# Fitting a nanobody to ribonuclease VapC

Our target is ribonuclease VapC from the DPANN group of archaea. The site is a mostly helical surface, where leucines and phenylalanines lie among polar side chains and accessible backbone.

Here is the target: MILLDTDIFIDHLRNVKSALDFFESLQQRDDVFFSAITEAELIAGSENNDPEKKEVLLHFLFCWNKIEVTNPIAVLAGDLKRKYNFLLPDAIIAATALHNNMEILTRNLKDFKKIKGLIVKAPY

And here is the starting nanobody: QVQLVESGGGLVQPGGSLRLSCAASGFIFTYYVMNWYRQVPGQGLEWVTSIRNNGNTQYADSVKGRFTVSRDNPKSTVSLQMNSLKPEDTGVYYCMANGRDINAPRHWGQGTQVTVSS

All structures and binding changes here come from a model's predictions for each variant, not from measurement. Numbering is sequential along each chain, with no antibody scheme. Each round makes replacements in the best design so far, the parent sequence.

## Round 1: T30R, G99N and I102L

We begin with T30R in CDR1 and G99N and I102L in CDR3, which together are predicted to impair binding severely. In the parent sequence, I102 rests against the target's H12, L13, V56, L57 and F60, while G99 grazes target F60 and C63. The variant cannot be placed reliably. Crowding at the former glycine is one possible cause.

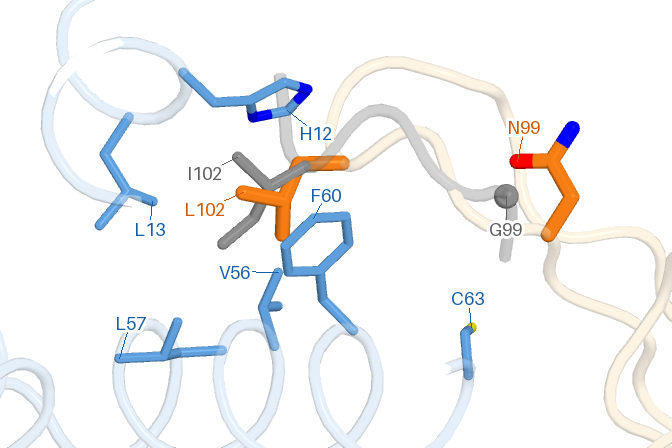
I102L and G99N near target L13, F60 and C63, with old side chains gray, new ones orange and target residues blue. Only one of the repeated predictions is pictured each time, with dashes for its possible hydrogen bonds; the text follows the consensus of the predictions, so the two can differ.

## Round 2: R106Q

R106Q, in CDR3, is disfavored by the calculation. The arginine lies against target V56, whereas glutamine hydrogen-bonds to target H59, and the binder's W47 loses its contact with that histidine. A new hydrogen bond may not repay the packing it displaces.

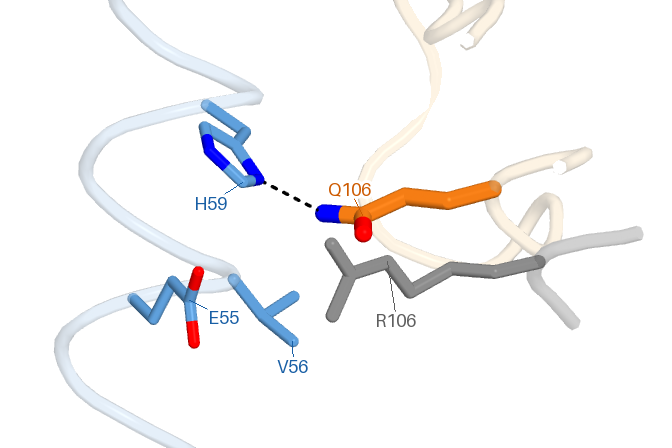
R106Q beside target E55, V56 and H59.

## Round 3: R100Y and R106L

With R100Y and R106L in CDR3, the nanobody is predicted to bind worse. R100 hydrogen-bonds to the target backbone at L26, Q27, R29 and C63. Tyrosine gives up that network and leans on target E24 and Q27, while L106 only brushes target V56. Either loss could matter.

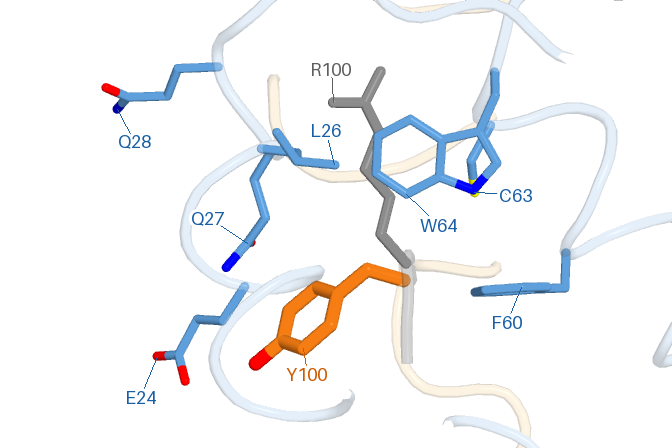
R100Y among target E24, Q27, C63 and W64.

## Round 4: S50K, M96E and I102N

Combining S50K in CDR2 with M96E and I102N in CDR3 is predicted to diminish binding. K50 adds a hydrogen bond to the backbone of target F62, but E96 finds no lasting partner, and N102 lets go of target H12, V56 and L57. A small amide probably suits that greasy patch poorly.

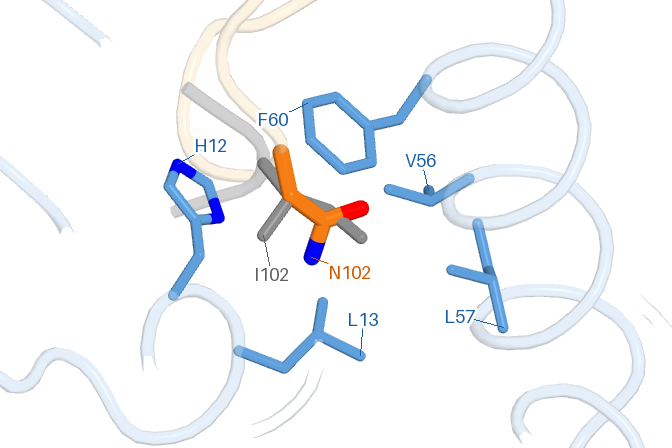
I102N against target H12, L13, V56, L57 and F60.

## Round 5: R52Y and R100K

The calculation strongly disfavors R52Y in CDR2 paired with R100K in CDR3. R52 had formed a salt bridge with target D30 and hydrogen bonds to target N65 and the C63 backbone. No dependable complex emerges, so contacts cannot tell us which replacement is responsible.

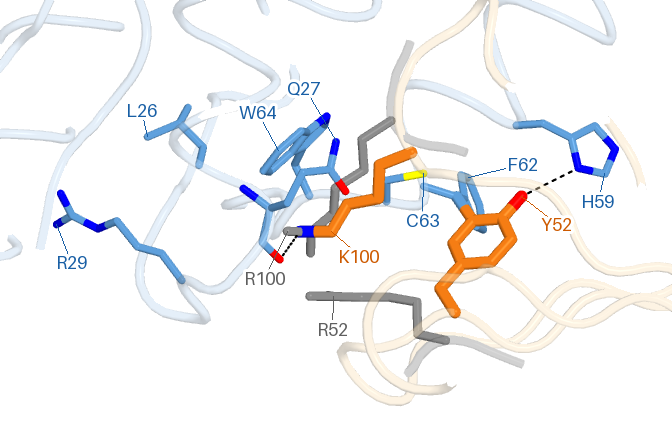
R100K and R52Y near target Q27, F62, C63 and W64.

## Round 6: N54D, R100K and D101L

N54D in CDR2, with R100K and D101L in CDR3, is predicted to improve binding. Where D101 hardly reached the target, leucine settles against its H12, F23, E24 and Q27. K100 keeps the packing on target Q27, C63 and W64, and the binder's R106 gains a salt bridge to target E55. Burying leucine is a plausible source of the gain, though it is not isolated here. All three replacements enter the parent sequence.

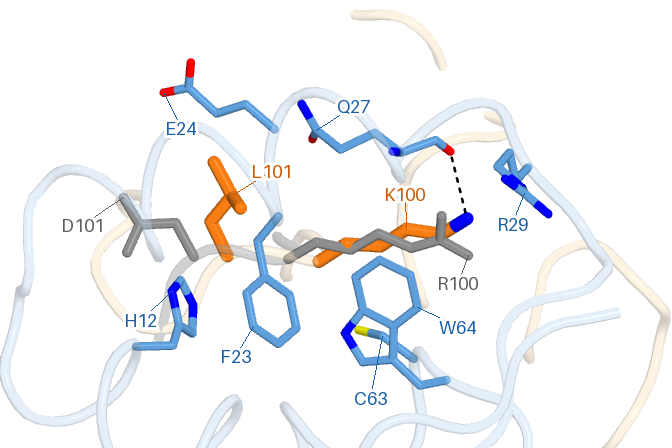
R100K and D101L beside target H12, F23, E24, Q27 and W64.

## Round 7: N56Y

N56Y, in CDR2, leaves predicted binding essentially unchanged. Tyrosine packs against target F62, which asparagine only skimmed, but extra contact need not bring extra benefit. We keep N56.

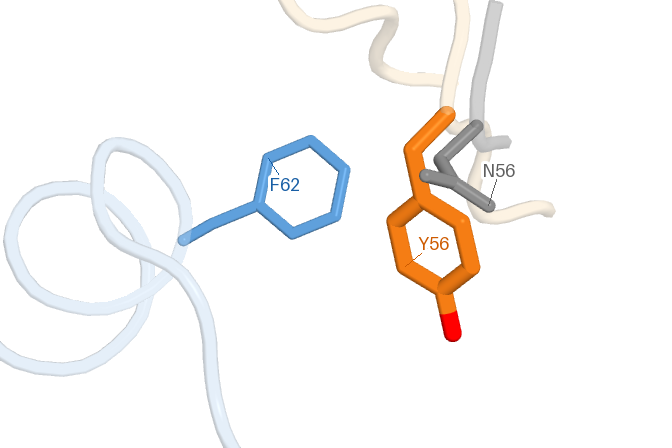
N56Y next to target F62.

## Round 8: R52V, N53Y and K100L

A variant with R52V and N53Y in CDR2 and K100L in CDR3 is predicted to bind much worse. Valine and leucine cannot supply the side-chain hydrogen bonds that R52 and K100 made to the target backbone at W64 and Q27. That may contribute, but the modelled arrangement is too uncertain to say.

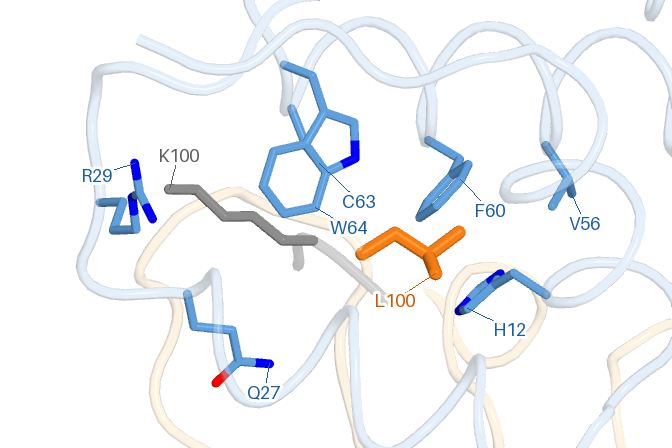
K100L near target Q27, C63 and W64.

## Round 9: R52N

On its own, R52N in CDR2 is favored by the calculation. Arginine reached target W64 and N65; asparagine instead hydrogen-bonds to the backbone of target F62 while still packing against that residue. The binder's N56 closes in on F62 too. A compact amide seems to fit here, and we carry it forward.

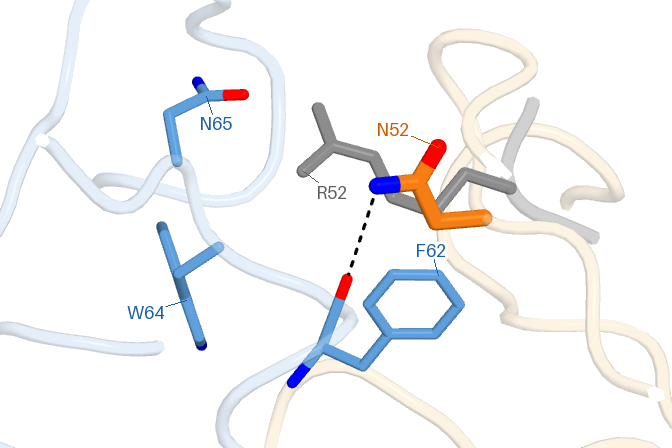
R52N with target F62, W64 and N65.

## Round 10: V33A and N103F

V33A in CDR1 and N103F in CDR3 are together predicted to boost binding. Alanine largely withdraws from target F62 and C63. Meanwhile, phenylalanine covers target L13 and N15, where asparagine made little contact, and the binder's I102 picks up target V56. The broader hydrophobic face may explain the gain. Both replacements join the parent sequence.

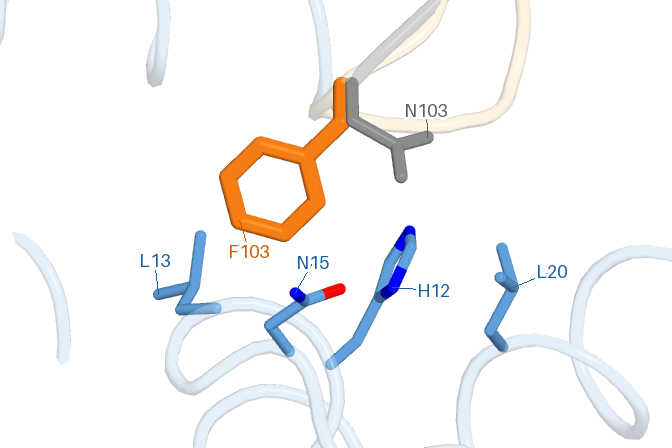
N103F beside target H12, L13, N15 and L20.

## Round 11: K100Y

K100Y, in CDR3, is predicted to diminish binding sharply. Tyrosine still lies against target Q27, C63 and W64, but the hydrogen bond to the Q27 backbone disappears, as does the binder's L101 contact with Q27. This single replacement suggests that packing is not enough: the backbone carbonyls here probably prefer a flexible, positively charged donor.

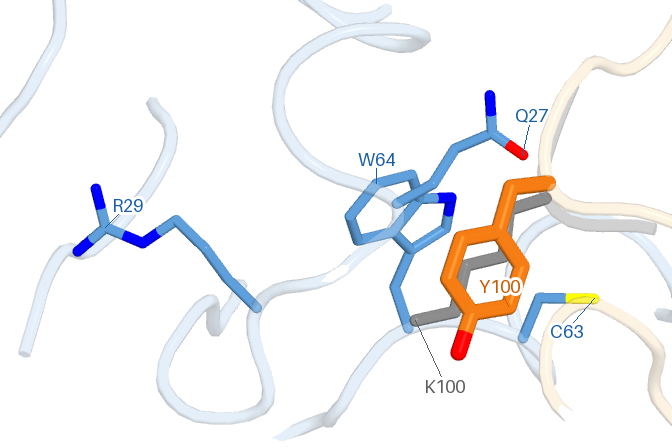
K100Y among target Q27, R29, C63 and W64.

## Round 12: N52D and N56A

The CDR2 pair N52D and N56A is heavily disfavored by the calculation. D52 loses the hydrogen bond to the backbone of target F62, and A56 scarcely reaches that residue. Aspartate matches asparagine in size but has no side-chain donor for a carbonyl, which may be part of the cost.

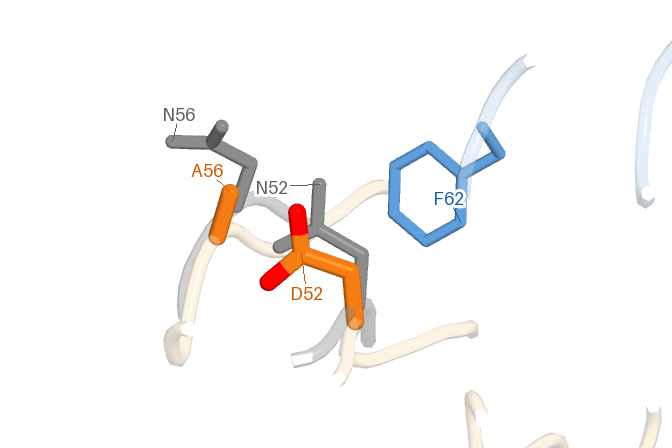
N52D and N56A around target F62.

## Round 13: I51E, N98R and F103Y

With I51E in CDR2 and N98R and F103Y in CDR3, the design is predicted to bind far worse. R98 lacks asparagine's bond to the backbone of target H59, and the binder's framework Y37 loses its bonds to target E55 and H59. Y103 also loosens from target L13 and N15, so the damage appears spread out.

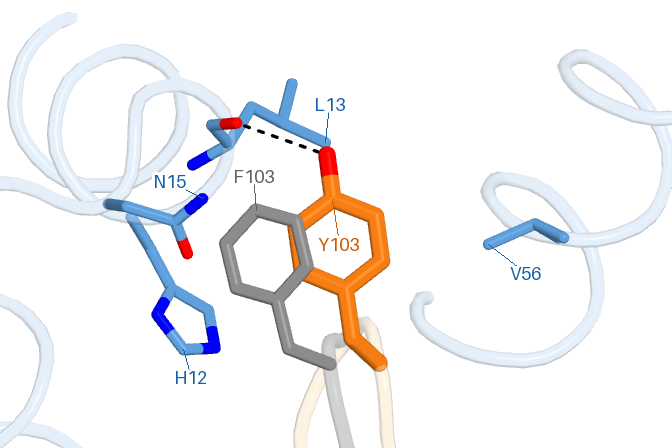
F103Y near target H12, L13 and N15.

## Round 14: D54Y, K100F and I102Q

D54Y in CDR2, alongside K100F and I102Q in CDR3, is predicted to impair binding greatly. Both new rings find added packing, Y54 on target D30, W64 and N65, and F100 on target F23 and E24. Yet lysine's bond to the target Q27 backbone goes, along with the salt bridge from binder R106 to target E55. Those polar links may outweigh the new surface.

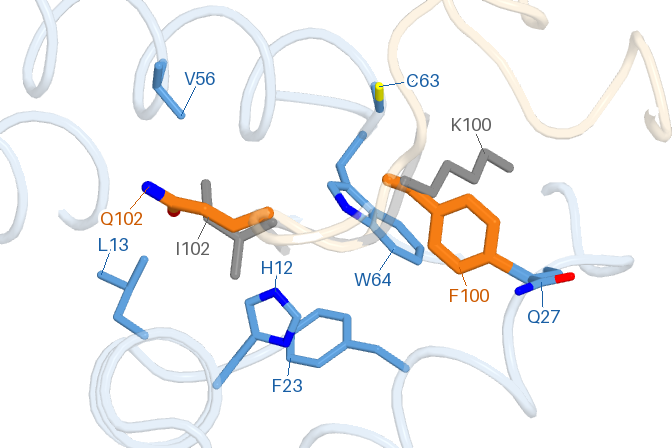
K100F and I102Q with target L13, F23, Q27, V56 and W64.

## Round 15: L101V

The calculation disfavors L101V in CDR3. Valine retains target H12, F23 and E24 but falls short of L20 and Q27. Both side chains are hydrophobic, so leucine's advantage is probably its reach.

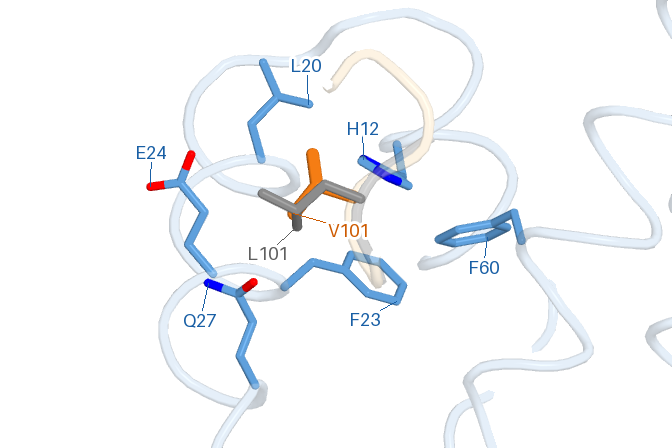
L101V against target H12, L20, F23, E24 and Q27.

## Round 16: G99E and I102N

G99E and I102N, both in CDR3, are predicted to diminish binding drastically. The model settles on no trustworthy complex. We can only infer that glutamate crowds target F60 and C63, or that asparagine is too polar for the patch isoleucine covered.

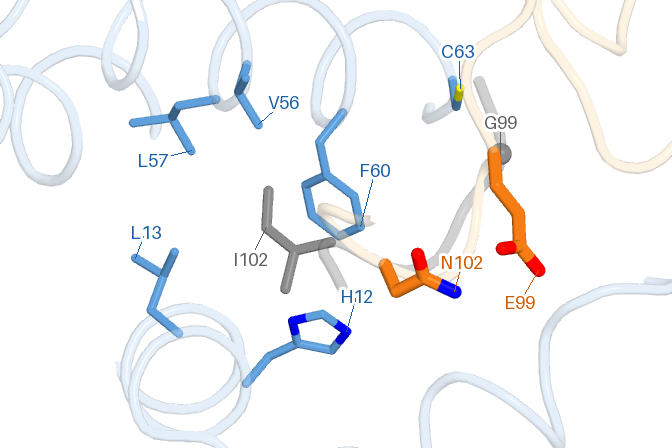
I102N and G99E near target L13, V56, F60 and C63.

## Round 17: A33I and F103N

Introducing A33I in CDR1 and F103N in CDR3 gives a nanobody predicted to bind much worse. N103 trades packing on target L13 and N15 for a hydrogen bond to N15. I33 presses on target H59, F62 and C63, while the binder's N98 loses its hold on H59, perhaps displaced by the added bulk.

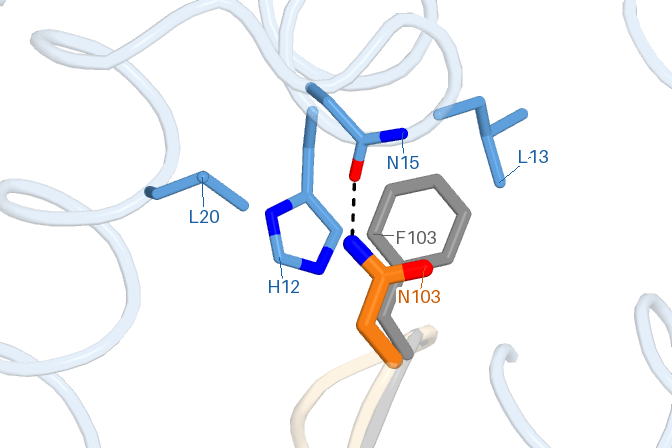
F103N beside target H12, L13, N15 and L20.

## Round 18: I51T and I102F

I51T in CDR2 with I102F in CDR3 is predicted to improve binding. Phenylalanine preserves isoleucine's contacts, including the backbone hydrogen bond to target H12, and extends to target L57. The binder's D54 also gains a bond to target N65. T51 remains at the margin, so fuller coverage by the ring is the likelier explanation. We keep both replacements.

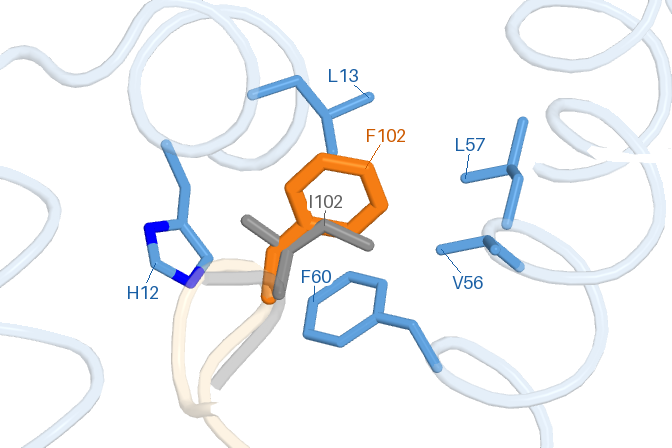
I102F against target H12, L13, V56, L57 and F60.

## What this target wants

The best design comes from round 18 and is predicted to bind far better than the start. It carries V33A, I51T, R52N, N54D, R100K, D101L, I102F and N103F.

Here is its sequence: QVQLVESGGGLVQPGGSLRLSCAASGFIFTYYAMNWYRQVPGQGLEWVTSTNNDGNTQYADSVKGRFTVSRDNPKSTVSLQMNSLKPEDTGVYYCMANGKLFFAPRHWGQGTQVTVSS

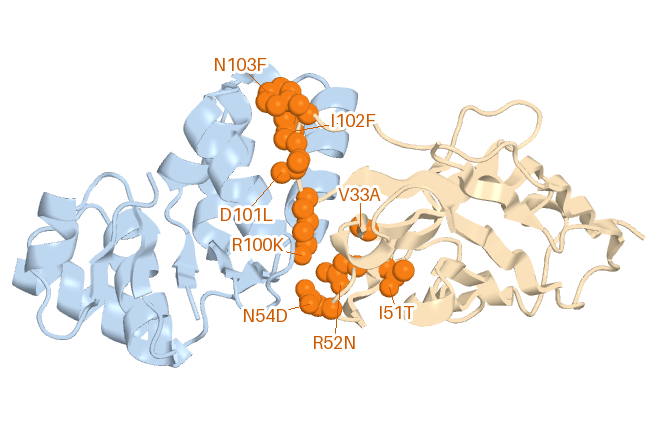
The whole complex, with the target pale blue, the binder pale orange and side chains that differ from the start as orange spheres.

So what do the predictions favor? In CDR3, they favor lysine or arginine at position 100, donating to the target backbone around Q27, followed by a hydrophobic run. Leucine at 101 reaches target L20 and F23, phenylalanine at 102 covers target L13, V56, L57 and F60, and phenylalanine at 103 lies over target L13 and N15.

Around that core, they favor well-placed polar groups: binder N52 bonding to the backbone of target F62, binder Y37 and N98 holding target H59, and binder R106 pairing with target E55.

Single replacements argue against tyrosine at binder position 100, a shorter side chain at 101 and glutamine at 106. Less certainly, because the changes came in groups, the predictions also favor keeping 33 and 99 small, and avoiding an acid at 52 or polar side chains at 102 and 103.